# Editing a minibinder against a DUF2383 domain-containing protein

The target is a DUF2383 domain-containing protein from Aestuariibaculum.

Target sequence: MNSGRVFYKVNELLVFNSGVEKVYLEAYDSVENEELKTFFNERAFERNQFSKDLKTEMESIEDKSSQPAGLSTNFYEIWRNFRNLILMDNENGLLNEVYRLKEVSVEMYNQLLMEPNLPLSVCKLLGKQRDSIQASMNTMKRELTLVY

Starting binder sequence: MSEELKKYFEKLEKAKSFDEALDIYFELLEENDNVEVYIQDLGKDKVKVIVKDKDGNILFEKN

Folding the sequences together gives this model.
Amino acid sequence: MNSGRVFYKVNELLVFNSGVEKVYLEAYDSVENEELKTFFNERAFERNQFSKDLKTEMESIEDKSSQPAGLSTNFYEIWRNFRNLILMDNENGLLNEVYRLKEVSVEMYNQLLMEPNLPLSVCKLLGKQRDSIQASMNTMKRELTLVY
Amino acid sequence: MSEELKKYFEKLEKAKSFDEALDIYFELLEENDNVEVYIQDLGKDKVKVIVKDKDGNILFEKN
């Protein structure tokens, strides 16, 4: 029985999504291109909504973990790369880093979805959020290929 | 314990939300990458925070 494990893993994803939101908000504040500003604002809003829904779902998880969660090493490196690319005014590099961040996100969701004994409501929420990220990745992949 | 870390721990002690703690974590990361910060939302203006060094020693803890 690993019920506290589910709570911990969802909390880990919550911490991650909230971190991603802040990365997108920093990019929103820093880029001058209005289309990029709109893009980052929408990405930040999406992660904010993911975090709110995860927080709500965690309230219904019966066996709660007492262990807080941190951000992964991959996240820290992506965050630092975002800041460097913004300072260098490298908009294409920045979009590539967004794509990489979405790849990391999908990986985290898929790993959590493989957990045994995941409550059905958690599975549905995680699948919905992951599918949303995947859809945006598919759109970006086409656009990045065209900018080549 | 460095004076730089002490100021972040004082901020973390006063943090009342997950978002506040996360903001402080991002500030800390800009100046110090030798620590890890762990956060848990406890709801109702409460947040659990643990700061560890690279060896896993707890440098700061609050509920």

All structures and binding changes described here are computed predictions, not measurements.

1. The verdict on the binder edits Phe26→Met + Tyr38→Ile is reduced predicted binding. In the starting design, Phe26 on helix 2 rests against target Gly19, Lys22, Phe75 and Trp79, while Tyr38 on strand 1 covers the target loop at Pro68, Ala69 and Gly70. The variant cannot be placed reliably, so its contacts are unknown. Losing broad aromatic surfaces may hurt, but neither edit can be blamed alone. The starting design remains the current lead.

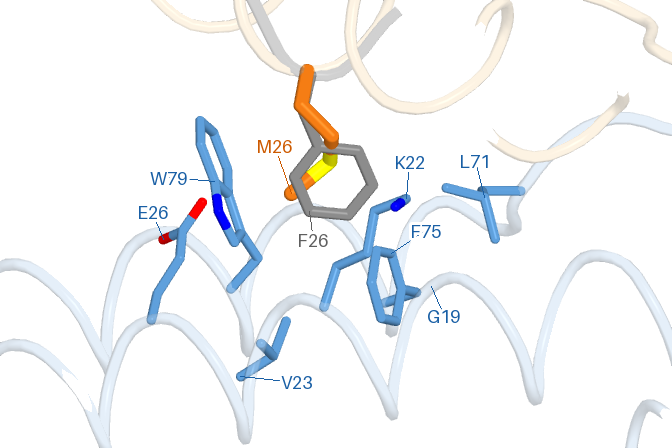
Phe26→Met is overlaid on the earlier pose near target Gly19, Lys22, Phe75 and Trp79, with the old side chain gray, the new one orange and target residues blue. The close-ups each come from a single predicted structure, whose polar contacts are dashed; the text follows the consensus of the predictions, so the two can differ.

2. The Asp19→Glu + Leu29→Ile variant brings no predicted gain or loss and is set aside. On helix 2, the longer Glu19 forms a salt bridge with target Lys55, which aspartate only grazes, and Ile29 meets target Tyr76 and Trp79 as leucine does. Binder Leu22 loses contact with target Lys22, possibly offsetting the new bridge.

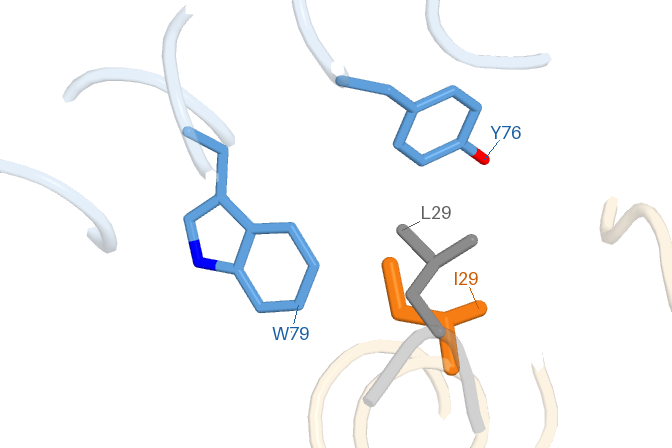
Leu29→Ile is shown beside target Tyr76 and Trp79.

3. The binder is altered by Phe18→Asp + Asp23→Lys. Its predicted grip loosens greatly, and the current lead stands. Both sites are on helix 2, where Phe18 lies against target Leu14, Val15, Ser18 and Lys55, and Asp23 pairs with target Lys22. No dependable binding geometry emerges for the variant. Plausibly, a charge suits the partly nonpolar patch poorly, and lysine facing lysine turns attraction into repulsion.

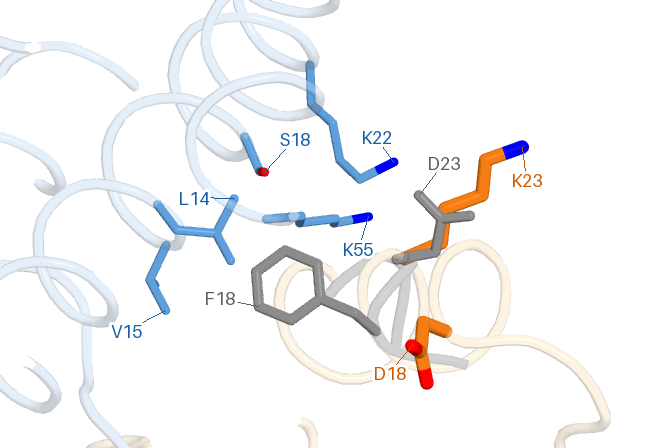
Phe18→Asp + Asp23→Lys is overlaid on the earlier pose, with target Leu14, Val15, Ser18, Lys22 and Lys55.

4. For Ile39→Ala, the computed change in binding is a decrease, so isoleucine stays. This strand 1 residue keeps its backbone hydrogen bond to target Ala69 but loses the one to target Asn11. New contacts, from binder Tyr25 to target Tyr76 and binder Asp41 to target Lys55, do not compensate. Because the lost bond belongs to the backbone, the larger side chain may act indirectly by holding the strand in position.

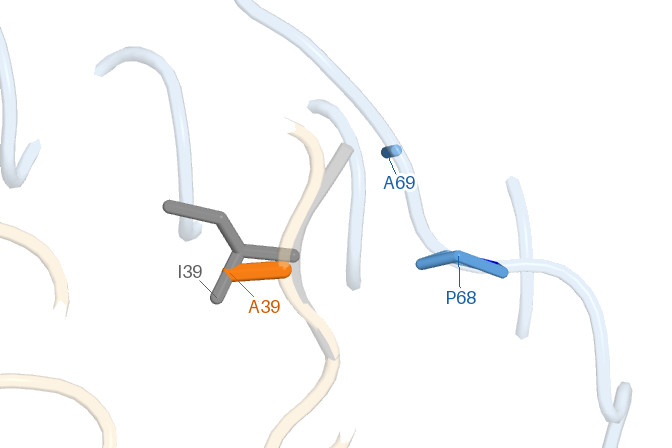
Ile39→Ala is shown with target Pro68 and Ala69.

5. With Phe18→Tyr + Tyr38→Arg, the binder is predicted to be on par with the current lead, and neither edit is kept. Tyr18 gains a hydrogen bond to target Ser18 but leaves target Leu14. Arg38 hydrogen-bonds to target Tyr8 and the backbone of target Pro68, while giving up target Gly70. The added polar bonds may simply balance the lost packing.

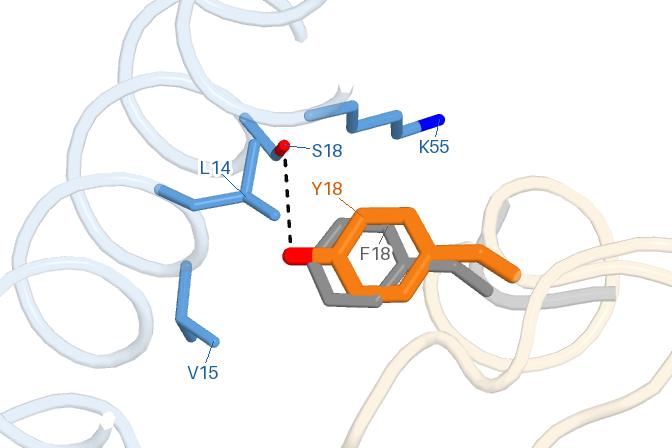
Phe18→Tyr is shown among target Leu14, Val15, Ser18 and Lys55.

6. The verdict on Lys48→Asn + Ile50→Tyr is weaker predicted binding, and the pair is dropped. On strand 2, Lys48 touches target Pro68 and hydrogen-bonds to the backbone of target Ser66, whereas the shorter asparagine scarcely reaches either. Tyr50 retains isoleucine's contact with target Pro68. Farther away, binder Phe18 loses target Leu14 and binder Ile39 loses its bond to target Asn11, suggesting a disturbance beyond the edited strand.

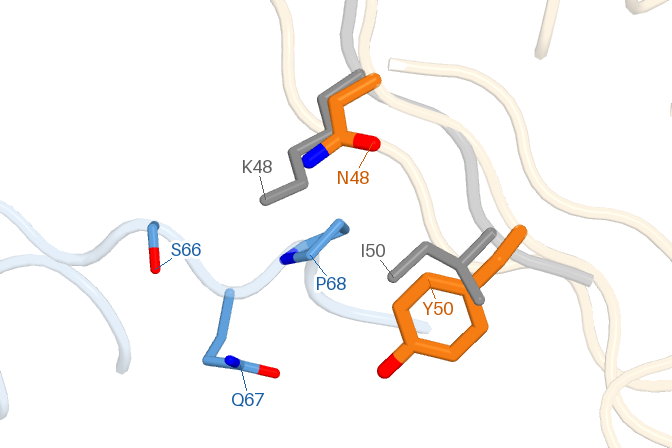
Lys48→Asn + Ile50→Tyr is shown beside target Ser66, Gln67 and Pro68.

7. The Phe26→Gln + Glu30→Met variant is predicted to bind worse and is discarded. In the current lead, both helix 2 residues touch target Trp79, and Glu30 forms a salt bridge with target Arg83 despite the nearby negative charge of target Glu26. The variant's placement is too uncertain to assign contacts. As in design 1, the ring at binder position 26 is removed, which suggests that it matters without isolating its effect.

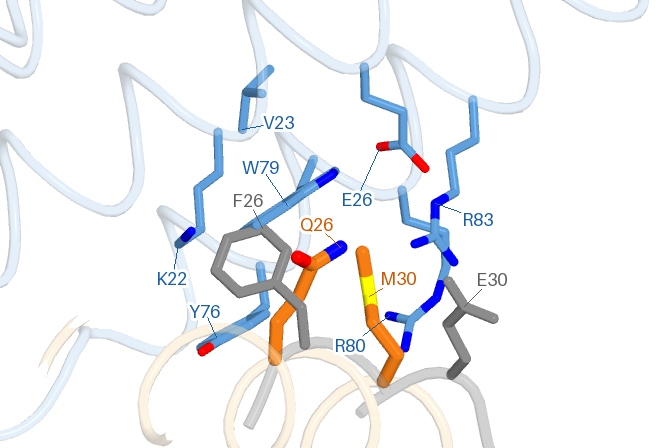
Phe26→Gln + Glu30→Met is shown near target Lys22, Glu26, Trp79 and Arg83.

8. The binder is altered by Lys48→Met. Its modelled grip stays about as it was, and the current lead is retained. Methionine preserves the contact with target Pro68 but cannot donate lysine's hydrogen bond to target Ser66. That bond therefore seems dispensable, and its loss alone is unlikely to explain design 6.

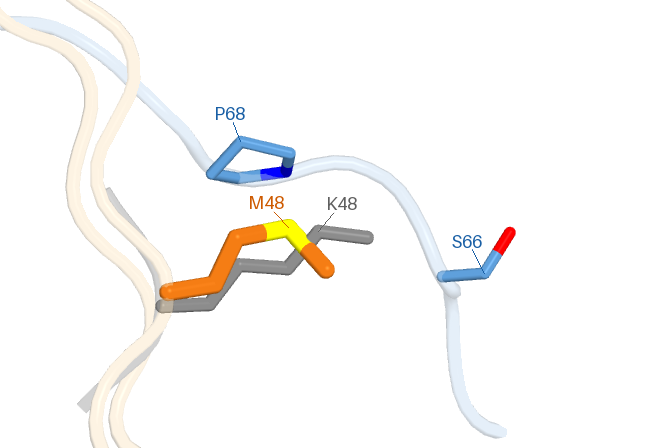
Lys48→Met is shown with target Ser66 and Pro68.

9. For Asp23→Trp + Ile39→Leu, the computed change in binding is negligible, and neither edit is adopted. Trp23 replaces the salt bridge to target Lys22 with packing against the same residue. Leu39 keeps the backbone bonds to target Asn11 and Ala69, consistent with a bulky aliphatic side chain supporting the strand better than alanine does.

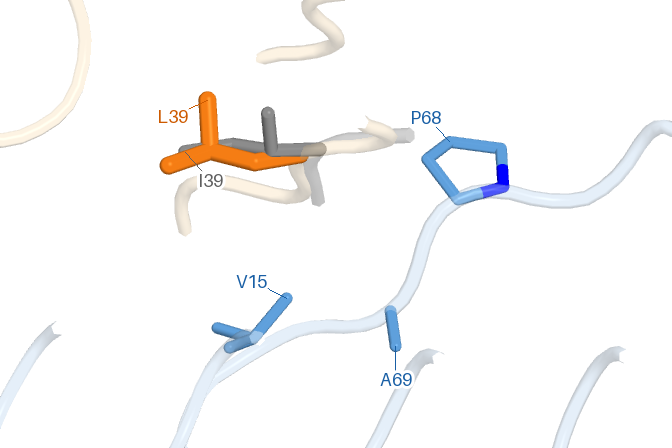
Ile39→Leu is shown near target Val15, Pro68 and Ala69.

10. With Phe18→Tyr + Asp33→Thr, the binder is predicted to hold more tightly, and this design becomes the current lead. Tyr18 stays against target Leu14, Ser18 and Lys55 but leaves Val15. In a binder loop, Thr33 only brushes target Tyr76, on which aspartate rests. Binder Phe26 gains contact with target Glu26, and binder Asp19 forms a salt bridge with target Lys22 while approaching the like-charged target Glu21. These mixed changes do not clearly explain the gain, and neither edit earns the credit alone.

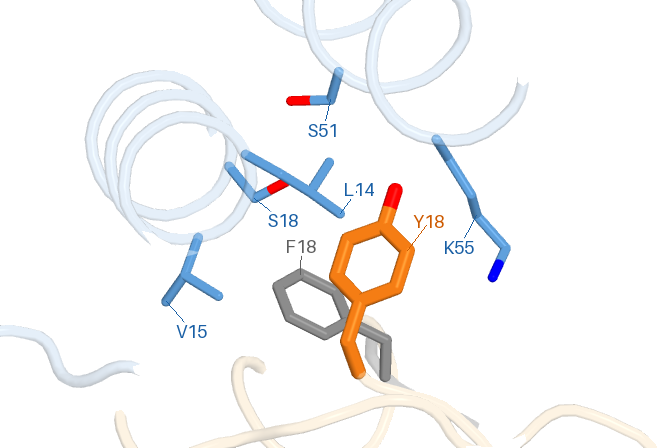
Phe18→Tyr is shown with target Leu14, Val15, Ser18, Ser51 and Lys55.

11. The verdict on Lys48→Ser is essentially unchanged predicted binding, so lysine stays. The small serine gives up the bond to target Ser66 and most of the contact with target Pro68, while binder Tyr18 gains a hydrogen bond to target Ser18. Together with design 8, this suggests that position 48 contributes little.

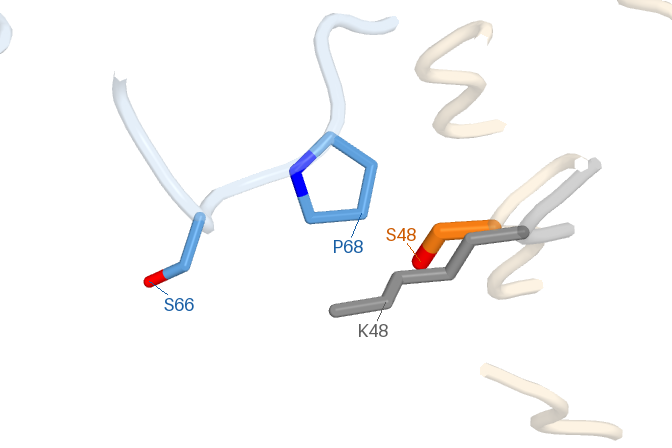
Lys48→Ser is shown beside target Ser66 and Pro68.

12. The Asp41→Phe variant is predicted to bind far better and takes over as the current lead. Asp41, on strand 1, hardly reaches target Lys55. Phenylalanine settles against target Leu14, Lys55, Met58 and Glu59, and its backbone hydrogen-bonds to target Asn11. The ring probably buries a nonpolar surface formed by leucine, methionine and the carbon stems of the charged residues. The binder also shifts: its Tyr18 bonds to target Ser18, its Gln40 meets target Asn11, and its Leu22 leaves target Lys22. Binder Asp19 moves away from target Glu21 and switches its salt bridge from target Lys22 to Lys55.

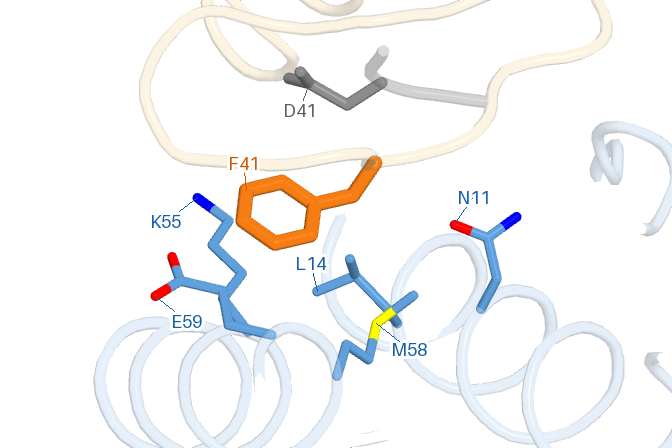
Asp41→Phe is shown among target Asn11, Leu14, Lys55, Met58 and Glu59.

13. The binder is altered by Phe26→Asn + Phe41→Asp. Its expected grip is much looser, so both phenylalanines stay. Small polar groups replace the ring beside target Gly19, Lys22 and Trp79 and the ring beside target Leu14 and Met58. The variant has no reliable placement, plausibly because it loses hydrophobic anchoring on both helix and strand.

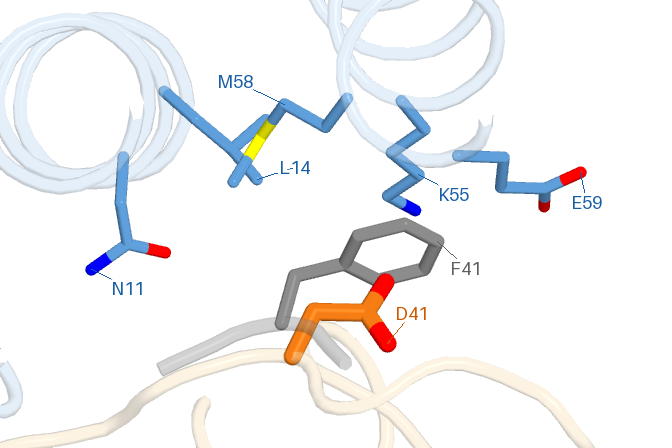
Phe41→Asp is overlaid on the earlier pose, with target Asn11, Leu14, Lys55, Met58 and Glu59.

14. For Gln40→Ala + Phe41→Asp, the computed change in binding is a large decrease, and the pair is rejected. Gln40 on strand 1 touches target Phe7, Asn11 and Pro68 and hydrogen-bonds to target Ser66, whereas alanine keeps only Pro68. Asp41 trades the ring's packing for a salt bridge with target Lys55. The binder shifts, gaining helix 2 contacts at target Lys22 and Val23, but its Ile39 loses target Asn11 and its Leu42 loses target Phe7. Charge pairing apparently cannot replace a well-seated strand.

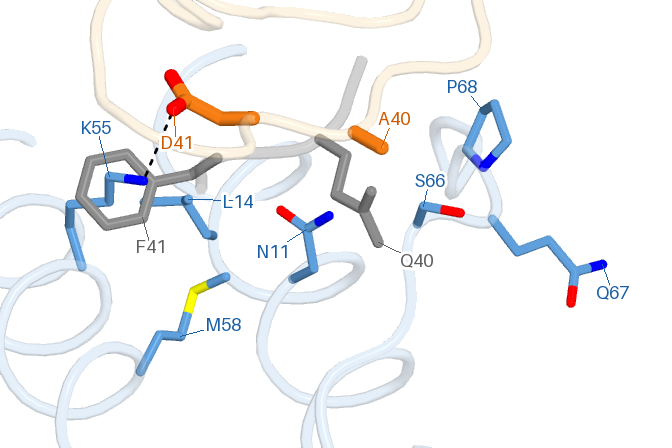
Gln40→Ala + Phe41→Asp is shown near target Asn11, Leu14, Lys55, Met58, Ser66 and Pro68.

15. With Phe41→Gln, the binder is predicted to hold far more loosely than the current lead, which stands. Glutamine finds no lasting contact with the target. Neighbouring Gln40 loses target Asn11 and its bond to the backbone of target Ser66, and binder Leu42 leaves target Phe7. Added helix 2 contacts with target Lys22 and Phe75 do not compensate. This edit isolates position 41: a neutral polar residue also fares poorly, so phenylalanine's benefit probably comes from nonpolar packing, beyond merely removing aspartate's charge.

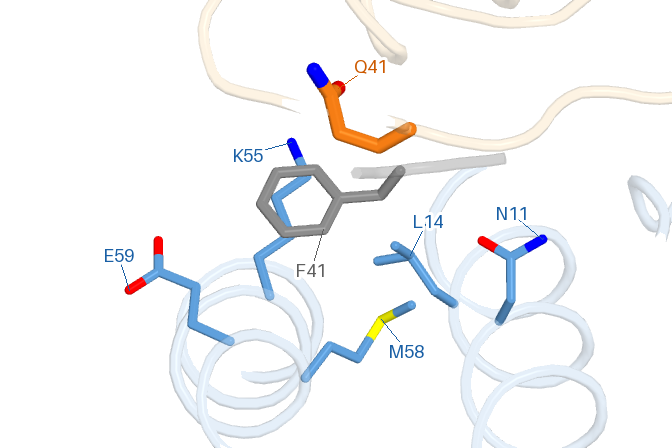
Phe41→Gln is shown with target Asn11, Leu14, Lys55, Met58 and Glu59.

16. The verdict on Leu22→Ile is about the same predicted binding, and leucine is kept. Either isomer rests on target Ser18 from helix 2. Nearby changes may cancel: binder Asp23 pairs with target Lys22 and binder Phe26 reaches target Leu71, while binder Tyr18 leaves target Lys55 and binder Glu30 loses its bridge to target Arg83.

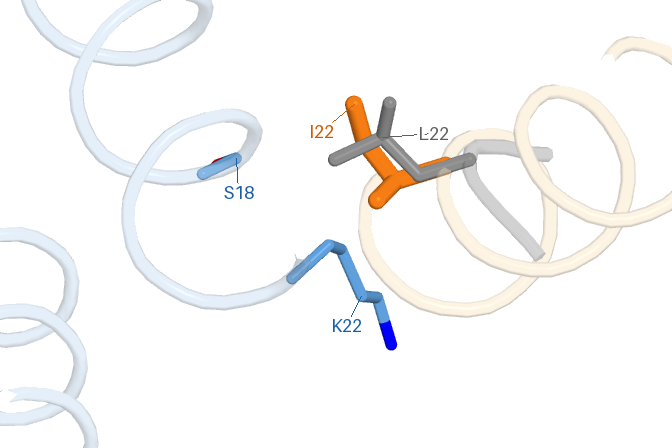
Leu22→Ile is shown beside target Ser18 and Lys22.

17. The Glu30→Tyr + Tyr38→Phe variant shows no clear predicted gain or loss and is not carried forward. Tyr30 lies against target Arg83, giving up the salt bridge but also removing a likely repulsion from target Glu26. Phe38 covers target Pro68, Ala69 and Gly70 just as tyrosine does, so the hydroxyl appears unnecessary.

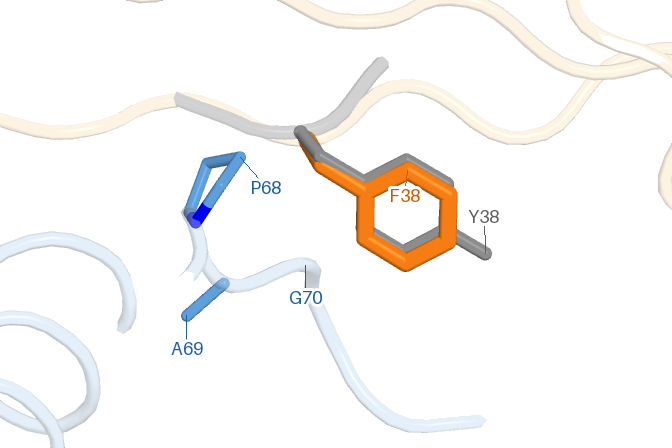
Tyr38→Phe is shown with target Pro68, Ala69 and Gly70.

18. The binder is altered by Tyr38→Phe + Gln40→Leu. Its modelled grip remains much the same, and the current lead stays. Phe38 again preserves the loop contacts. Leu40 cannot make glutamine's hydrogen bonds but fits against target Phe7, Asn11, Ser66, Gln67 and Pro68. Binder Lys48 regains its bond to target Ser66, while binder Leu42 leaves target Phe7. Packing may thus substitute for hydrogen bonding at position 40.

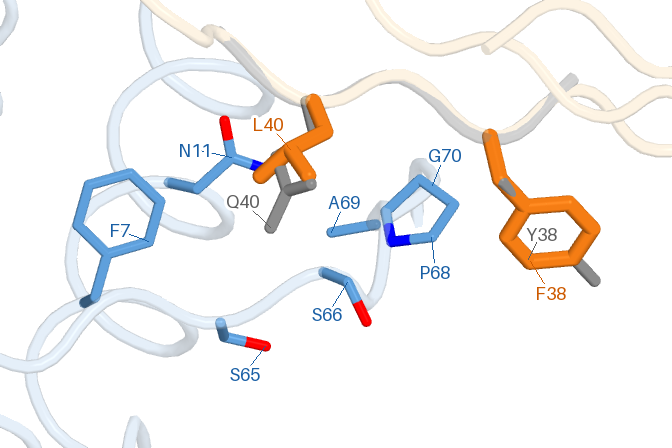
Tyr38→Phe + Gln40→Leu is shown near target Phe7, Asn11, Ser66, Pro68, Ala69 and Gly70.

The best design overall is design 12, which carries Phe18→Tyr + Asp33→Thr + Asp41→Phe. It is predicted to bind far better than the starting design, and its interface is modelled with confidence.

Final binder sequence: MSEELKKYFEKLEKAKSYDEALDIYFELLEENTNVEVYIQFLGKDKVKVIVKDKDGNILFEKN

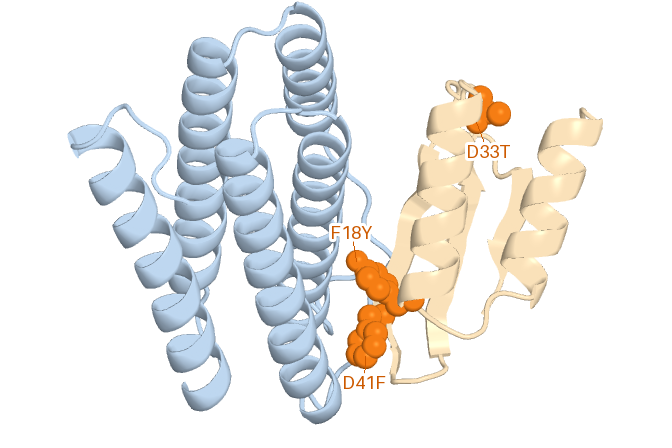
The whole final complex is shown with the target pale blue, the binder pale orange and the side chains that differ from the start as orange spheres.

For this target, the predictions most clearly favor a large nonpolar ring at binder position 41, against target Leu14, Lys55, Met58 and Glu59. Aspartate and glutamine fare much worse there. They also favor aromatic residues on helix 2, at position 18 near target Leu14 and Ser18 and at position 26 near target Gly19, Lys22 and Trp79, although that evidence comes from paired edits. Tyr18 and Thr33 are supported as an improvement only together.

Along strand 1, the predictions favor isoleucine or leucine at position 39, preserving the backbone bonds to target Asn11 and Ala69, and accept glutamine or leucine at 40. Binder position 38 tolerates tyrosine or phenylalanine over the target loop, and arginine in one pairing, while position 48 and the individual salt bridges appear adaptable. The edits to avoid are those that shrink position 39 to alanine or replace the rings at 18, 26 and 41 with smaller polar or charged side chains.